# Pairing a minibinder with a glutamine amidotransferase

An exposed strand edge poses two chemical problems: its backbone needs hydrogen-bond partners, and the nonpolar side chains on either face need cover. This site, on a class II glutamine amidotransferase from Gammaproteobacteria, presented both to a 90-residue minibinder.

Target sequence, possibly one domain of the protein: VCLSNTHPFVRELWGRNWCFAHNGQLAEFSPSVTFYRPVGVTDSEAAFCDLLNRVREAFPEPVEVEQLLPTLIQACTEYRSKGVFNCLLSDGDWLFCFCS

Starting binder: GEEEEELKELAEEVIEEAEESEDDGLLYVERRDDGDIIFFVDLTFDPKLPPRENSSSIRIAKRIVEKFRSFDPDGADEMMEYLDYLEEQQ

Modelled complex:
């Protein structure tokens, strides 16, 4: 899952680069494509874009961990319900891991 | 999988360590009812915390990334390089 995507997926949000690594397969996943749109076809990129869209739509400006973390958990819980989902996510100031 | 079990063992170690120390504001760990594990580690230096707590956060983050290596070796390598950089800045 690292051809033209030979690096972790990276996208900008709130002026920071968010980095995402993912292991899993998602069935019948229909990601949001508002602010972030996948370039490739992998489930990993689709999930990353969807997660960023959720965060950006909920919080147009940076928020504290107390508000951010529940949003990350809710998104990952939803992805987990559609298949195998394990991820690392970071903006450089923190590291988030969801392991199912 | 084997990787998930290793992360669950790490979660138990981290939770026990946090319970022994009340200076764990840089780390969030949750074991969910369905067995899922969540980590959130603050990587920023916090001058209000003892120096060993700041280095502990990066050390824990490294353990998490290393356990993820079998999933995404290239991603793990890049994340590990960044964590090494942060550690050197302290």
């Amino acid at each position: 899952v690292c051809l033209s995507n030979t690096h972790p997926f990276v996208r900008e949000l709130w002026g920071r680069n968010w980095c995402f690594a993912h292991n899993g397969q998602l069935a019948e996943f229909s990601p949001s494509v508002t602010f972030y749109r996948p370039v490739g076809v992998t489930d990993s990129e689709a999930a990353f874009c969807d997660l960023l869209n959720r965060v950006r739509e909920a919080f147009p400006e940076p928020v504290e961990v107390e508000q951010l973390l529940p949003t990350l958990i809710q998104a990952c819980t939803e992805y987990r319900s559609k298949g195998v989902f394990n991820c690392l996510l970071s903006d450089g100031d923190w590291l988030f891991c969801f392991c199912s | 999988g084997e990787e998930e079990e290793e992360l669950k063992e790490l979660a138990e170690e981290v939770i026990e360590e946090a319970e022994e120390s009340e200076d764990d504001g840089l780390l969030y760990v949750e074991r969910r009812d369905d067995g899922d594990i969540i980590f959130f580690v603050d990587l920023t230096f916090d001058p209000k915390l003892p120096p060993r707590e700041n280095s502990s956060s990066i050390r824990i983050a490294k353990r998490i990334v290393e356990k993820f290596r079998s999933f995404d070796p290239d991603g793990a390598d890049e994340m590990m390089e960044y964590l090494d950089y942060l550690e050197e800045q302290q």

Nothing here was measured; all structures and binding effects are computational predictions.

The binder's second strand paired with the target's backbone at Leu95, Cys97 and Cys99. On one face, binder Ile38 and Phe40 met target helix and strand residues; on the other, the binder's helices covered the sheet. Each round substituted binder residues in the reference, the best design up to that point.

## 1. E22G + Y82H

Computed against the starting design, E22G + Y82H was positive for binding and became the reference. Binder loop position 22 made no steady target contact as either residue. In the third helix, His82 packed on target Gly92 and hydrogen-bonded to its backbone, as tyrosine had. Either polar ring could serve there, and these unchanged contacts did not explain the gain.

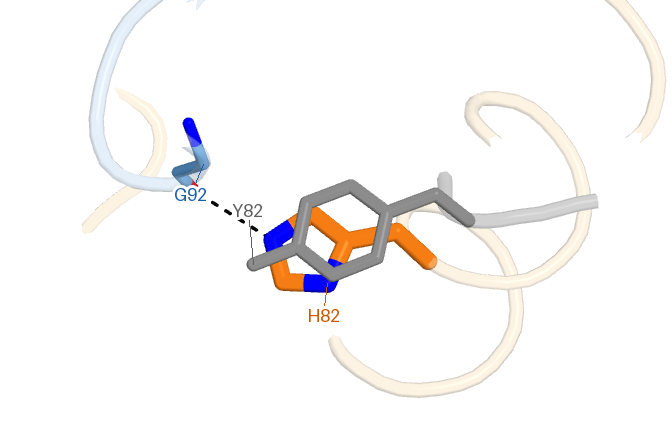
Y82H beside target Gly92, with the old side chain gray, the new one orange and target residues blue. Here and below, any dashes link polar atoms that lie close in one sampled model; the text goes by what most predictions agree on, which may be fewer bonds.

## 2. Y28R + L86F

With Y28R + L86F, predicted affinity stayed about level, and the reference was unchanged. On the binder's first strand, Arg28 exchanged tyrosine's packing on target Leu69 for a salt bridge to target Glu66. Binder Phe86 rested on target Gly92, which leucine had only grazed. The new contacts may have offset the lost nonpolar cover.

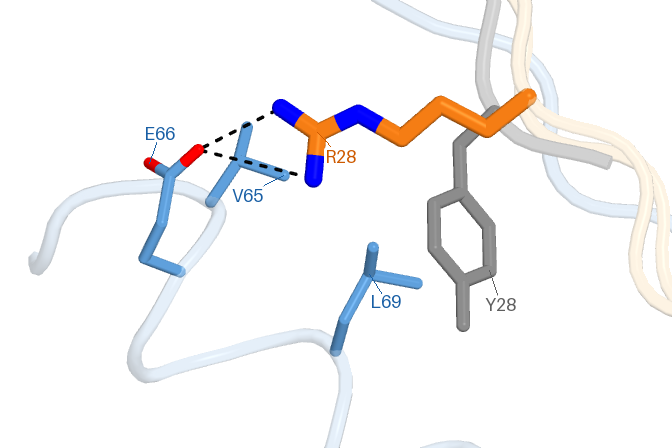
Y28R with target Val65, Glu66 and Leu69.

## 3. L43K + T44V

L43K + T44V probably made a much worse binder and was dropped. In the loop after the pairing strand, binder Lys43 kept the backbone bond to target Asp93 but lost leucine's packing on Asp93 and Trp94. Binder Val44 added its own backbone bond to Asp93 and reached Trp94. Lysine may have covered the indole poorly, although binder Glu4 also lost its contacts with target Asn86 and Cys99.

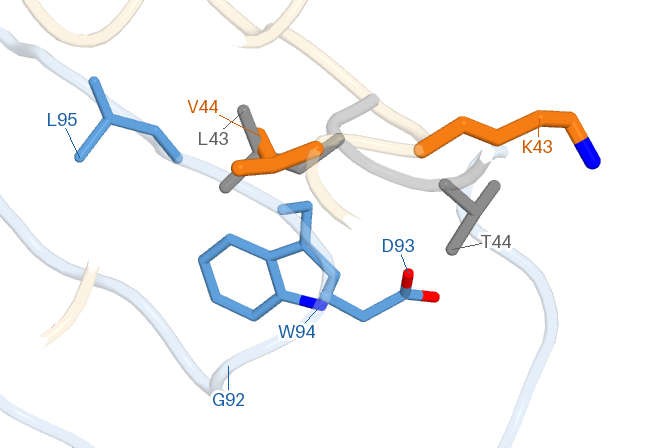
L43K + T44V beside target Gly92, Asp93, Trp94 and Leu95.

## 4. D36Y + F39L

According to the prediction, D36Y + F39L made the binder worse at holding the target, so the reference stood. Binder Tyr36 still packed on target Arg80, Phe98 and Ser100, but a neutral ring could not replace aspartate's salt bridge to Arg80. Farther along the strand, Leu39 kept its backbone bond to target Cys97 while losing phenylalanine's packing there. Either loss could have mattered.

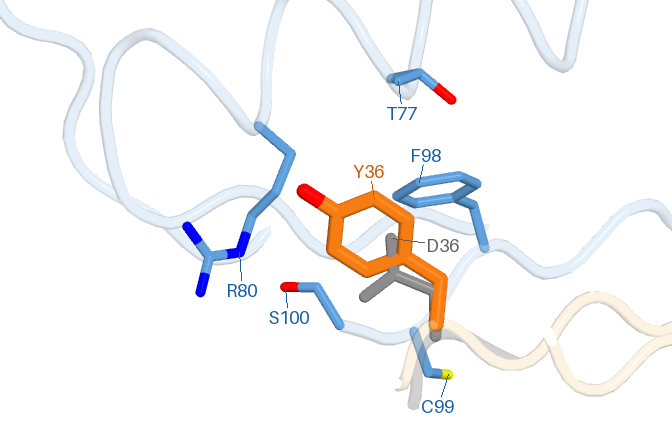
D36Y among target Thr77, Arg80, Phe98, Cys99 and Ser100.

## 5. I37V + T44A

Given I37V + T44A, the binder was expected to bind better, and both substitutions joined the reference. Binder Val37 preserved the backbone bond to target Cys99 and added packing on it. Binder Ala44 still packed on target Asp93 and gained a backbone bond to it. Smaller side chains may have let the ends of the strand settle closer, though neither substitution was tested alone.

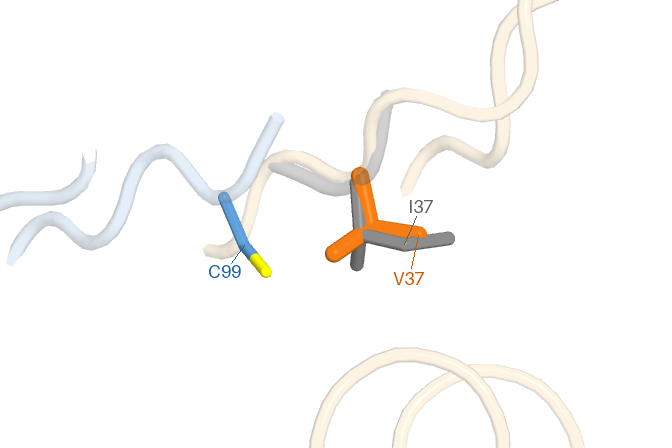
I37V beside target Cys99.

## 6. E4Q + M79G

Following E4Q + M79G, modelled binding was much weaker, and the pair was discarded. Binder Met79, in the third helix, had packed on target Cys19, Phe20, Leu88 and Leu89; glycine made no steady contact. In the first helix, Gln4 lost glutamate's hydrogen bond to target Asn86 and its packing on Cys99, instead touching Asn86 and bonding to the Ser100 backbone. The pose shifted, plausibly because glycine left a nonpolar patch bare and made its helix less stable.

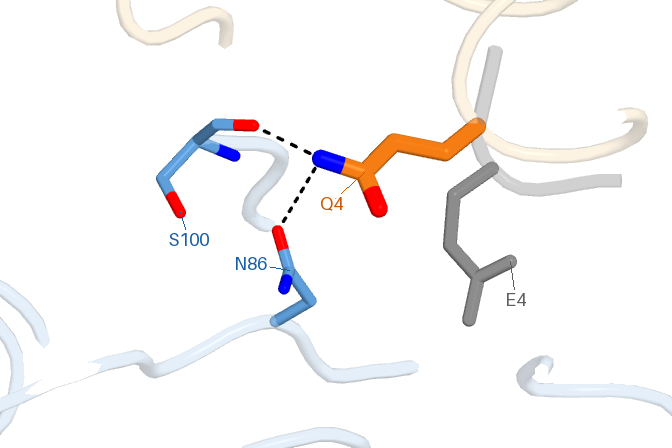
E4Q with target Asn86 and Ser100, the old binder laid onto the new pose.

## 7. F40L + Q90R

F40L + Q90R computed as negative for binding and was not kept. On the pairing strand, binder Leu40 touched the same target residues as phenylalanine: Val65, Leu69, Trp94 and Phe96. The binder's last residue had no steady contact before or after. Leucine may have fitted this partly aromatic pocket less well, and binder Glu4 and Val37 also slipped off target Cys99.

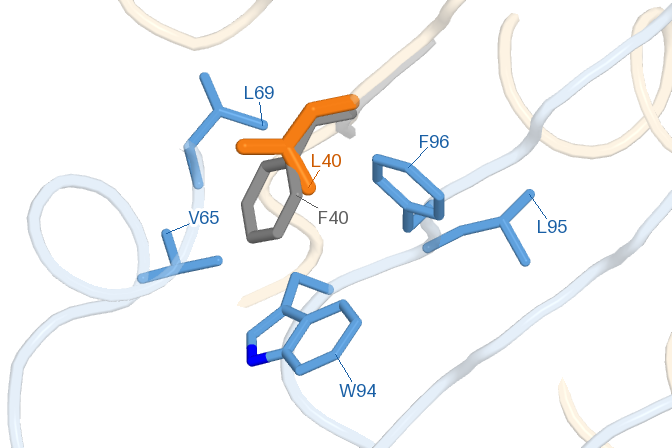
F40L among target Val65, Leu69, Trp94, Leu95 and Phe96.

## 8. F40L + E78A

Predicted affinity fell with F40L + E78A, leaving the reference in place. This time binder Leu40 no longer reached target Leu69. In the third helix, Glu78 had packed on target Cys2 and Leu3 and hydrogen-bonded to the Leu3 backbone; alanine, unable to make that bond, touched only target Pro8. Both changes could have contributed.

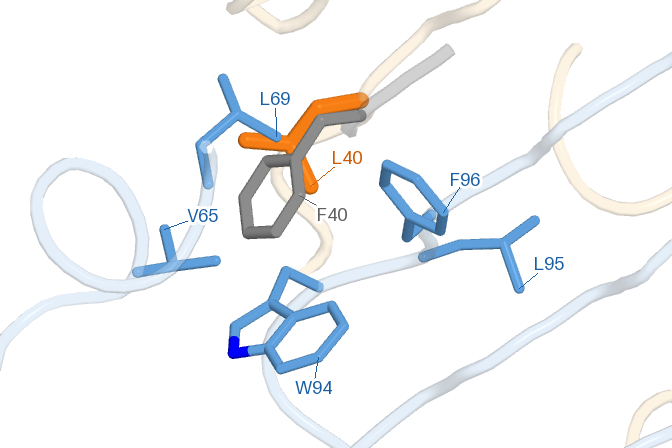
F40L with target Val65, Leu69, Trp94, Leu95 and Phe96.

## 9. D36T + F40L

D36T + F40L was probably a worse binder and was set aside. Binder Thr36 stayed on target Phe98 and Ser100 but lost both packing and salt bridge with Arg80. Leu40 retained phenylalanine's partners. Two different neutral residues at position 36 had now accompanied a decline, suggesting that the charge helped, but F40L had also declined with every companion substitution.

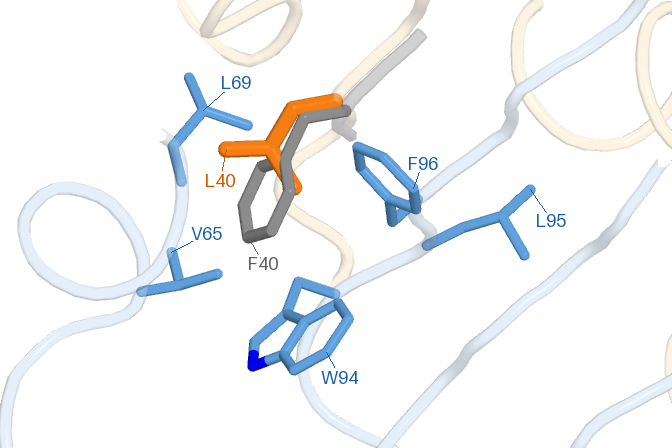
F40L against target Val65, Leu69, Trp94, Leu95 and Phe96.

## 10. G1N + E78A

The prediction had G1N + E78A holding the target less well, and the reference remained. The binder's first residue made no steady contact in either form. Binder Ala78 gave up glutamate's interactions with target Cys2 and Leu3 and found no steady replacement. That made position 78 the likelier cause, with alanine probably too short to engage this loop.

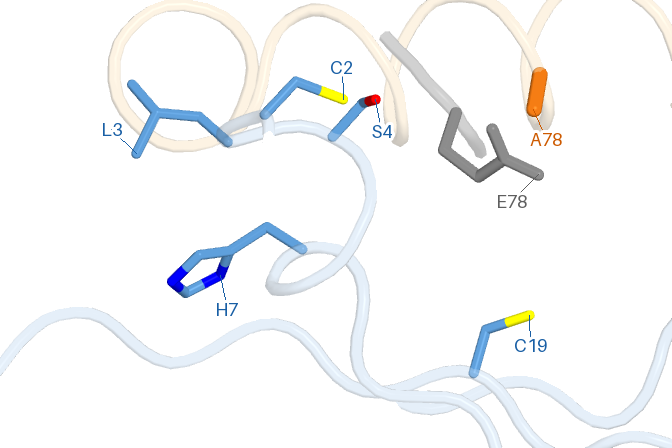
E78A near target Cys2, Leu3, Ser4, His7 and Cys19.

## 11. A44S + I64V

With A44S + I64V, the binder was expected to bind far worse, and neither was carried forward. Binder Ser44 kept alanine's contacts with target Asp93, and Val64, in the second helix, still packed on target Leu95 and Cys97. Elsewhere, binder Val65 lost target Leu95 and binder Glu78 lost target Cys2. A shorter side chain at 64 may have loosened the helix's fit, but the contacts hardly explained so large a drop.

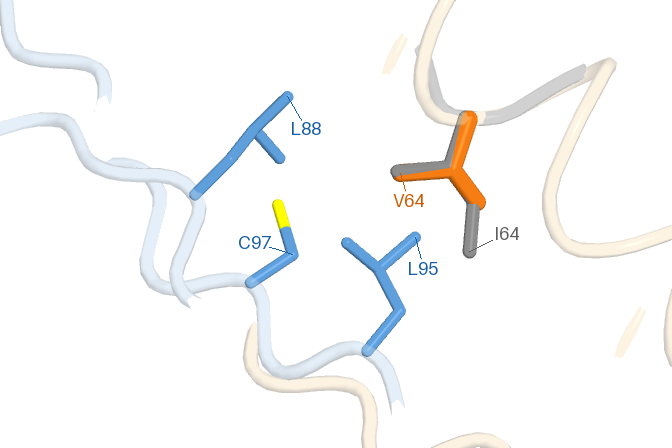
I64V beside target Leu88, Leu95 and Cys97.

## 12. R32L + V37A

After R32L + V37A, predicted binding weakened sharply, so the reference was retained. On the binder's first strand, Leu32 traded arginine's hydrogen bond to target Thr77 for packing on target Phe98. Binder Ala37 kept the backbone bond to target Cys99 but no longer packed on it. The new nonpolar contact apparently did not make up for the losses.

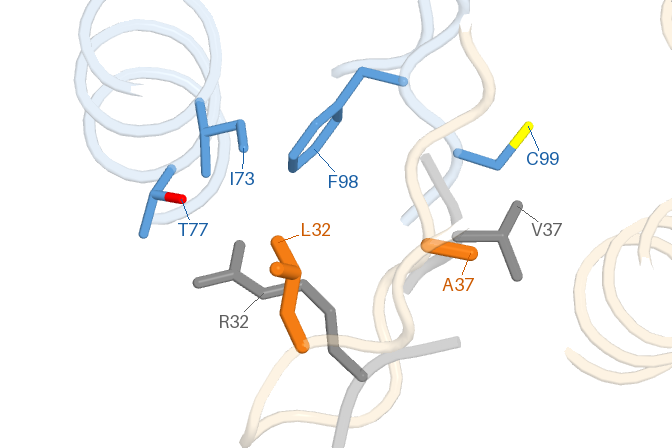
R32L + V37A with target Ile73, Thr77, Phe98 and Cys99.

## 13. R32H + V41Y

The computed effect of R32H + V41Y was strongly negative for binding, and the pair was dropped. Binder His32, shorter than arginine, lost the bond to target Thr77 and made no steady contact. Binder Tyr41 kept valine's backbone bond to target Leu95 without adding packing. The Thr77 bond had now vanished in two steep declines, though a bulky ring at 41 may also have disturbed the fold.

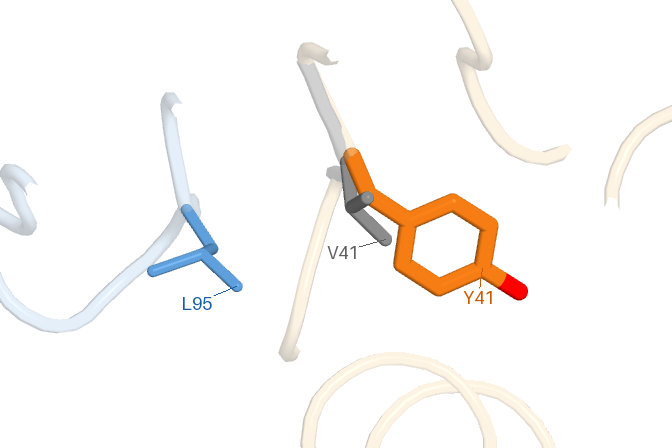
V41Y beside target Leu95.

## 14. F40A + E78Y

Predicted affinity was roughly retained with F40A + E78Y, and the reference did not change. Binder Ala40 touched only target Phe96, giving up Val65, Leu69 and Trp94. Binder Tyr78 left target Cys2 and Leu3 to pack on Pro8, Val10 and Cys19. The ring may have recovered on that nonpolar patch what was lost at 40. In this combination, phenylalanine was dispensable, as were binder Glu4's contacts with target Asn86 and Cys99, which also disappeared.

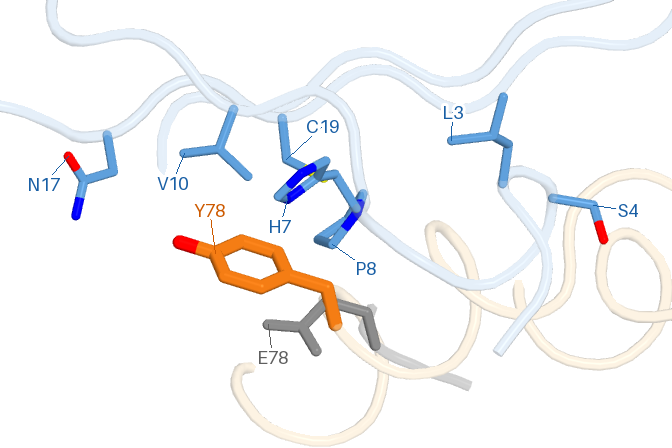
E78Y with target Leu3, Ser4, His7, Pro8, Val10, Asn17 and Cys19.

## 15. V65Q + F68R

V65Q + F68R probably gave a far worse binder and was rejected. In the second helix, binder Phe68 had lain across target Ala21, His22, Asn86, Cys87 and Leu88; arginine merely brushed target Pro8. Binder Gln65 lost valine's packing on target Leu95. Polar side chains likely suited this sheet face poorly, since burying them means shedding water.

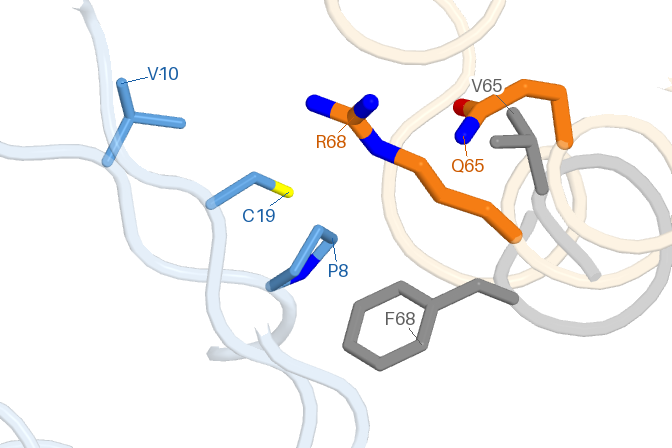
V65Q + F68R with target Pro8, Val10 and Cys19, the old binder laid onto the new pose.

## 16. V41D + F68L

V41D + F68L was predicted to be far worse at holding the target and was not kept. No reliable pose emerged, so new contacts could not be assigned. Aspartate, a poor strand former, put a charge where binder Val41 had paired with target Leu95, while leucine removed the ring that had spanned target Ala21, His22 and Asn86 through Leu88. Either could have undermined the interface.

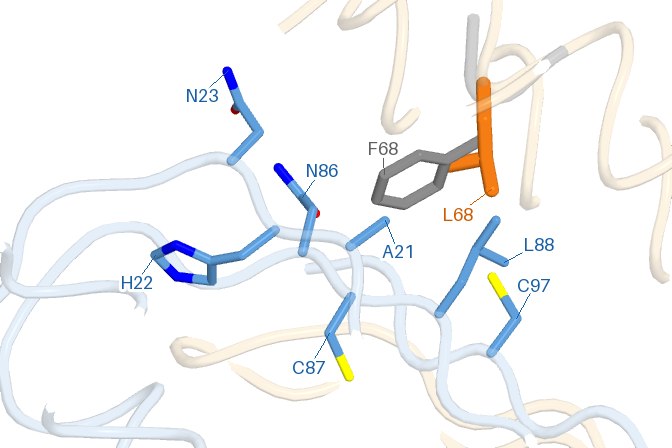
F68L with target Ala21, His22, Asn23, Asn86, Cys87, Leu88 and Cys97, the variant laid onto the earlier design's pose.

## What this target wants

The best design came from round 5 and carried E22G + I37V + T44A + Y82H. It was predicted to bind better than the start, with a confidently modelled interface.

Final binder: GEEEEELKELAEEVIEEAEESGDDGLLYVERRDDGDVIFFVDLAFDPKLPPRENSSSIRIAKRIVEKFRSFDPDGADEMMEHLDYLEEQQ

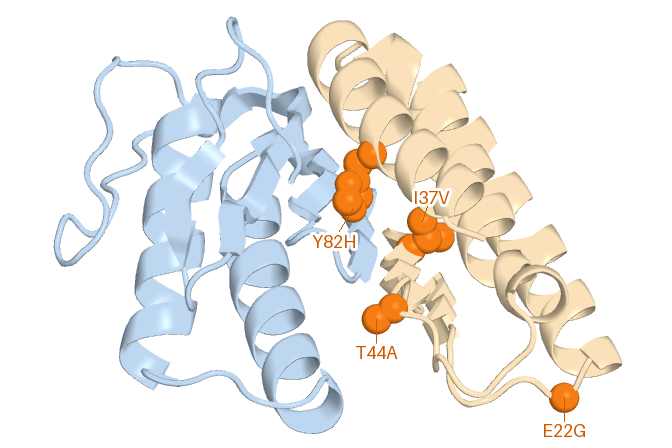
The final complex, with the target pale blue, the binder pale orange and side chains that differ from the start as orange spheres.

Substitutions came in pairs, so individual preferences remain inferences. The predictions favored a strand register in which binder residues 37, 39 and 41 bonded to target Cys99, Cys97 and Leu95, with 43 and 44 bonding to target Asp93. The best combination had valine at 37 and 41, phenylalanine at 39, leucine at 43 and alanine at 44.

Over the target's sheet, they favored nonpolar cover from binder Ile64, Val65, Phe68 and Met79. At the margins, they favored binder Asp36 against target Arg80, binder Arg32 reaching target Thr77, and a hydrogen-bonding ring at 82 beside target Gly92. Binder position 78 appeared to need reach, from glutamate or perhaps tyrosine. Phenylalanine was the best-supported choice at 40, although alanine was tolerated alongside Tyr78.

The predictions argued against charge at binder positions 41, 43 and 68, neutral residues at 36, leucine at 40, and shortening the side chains at 32, 64, 78 or 79.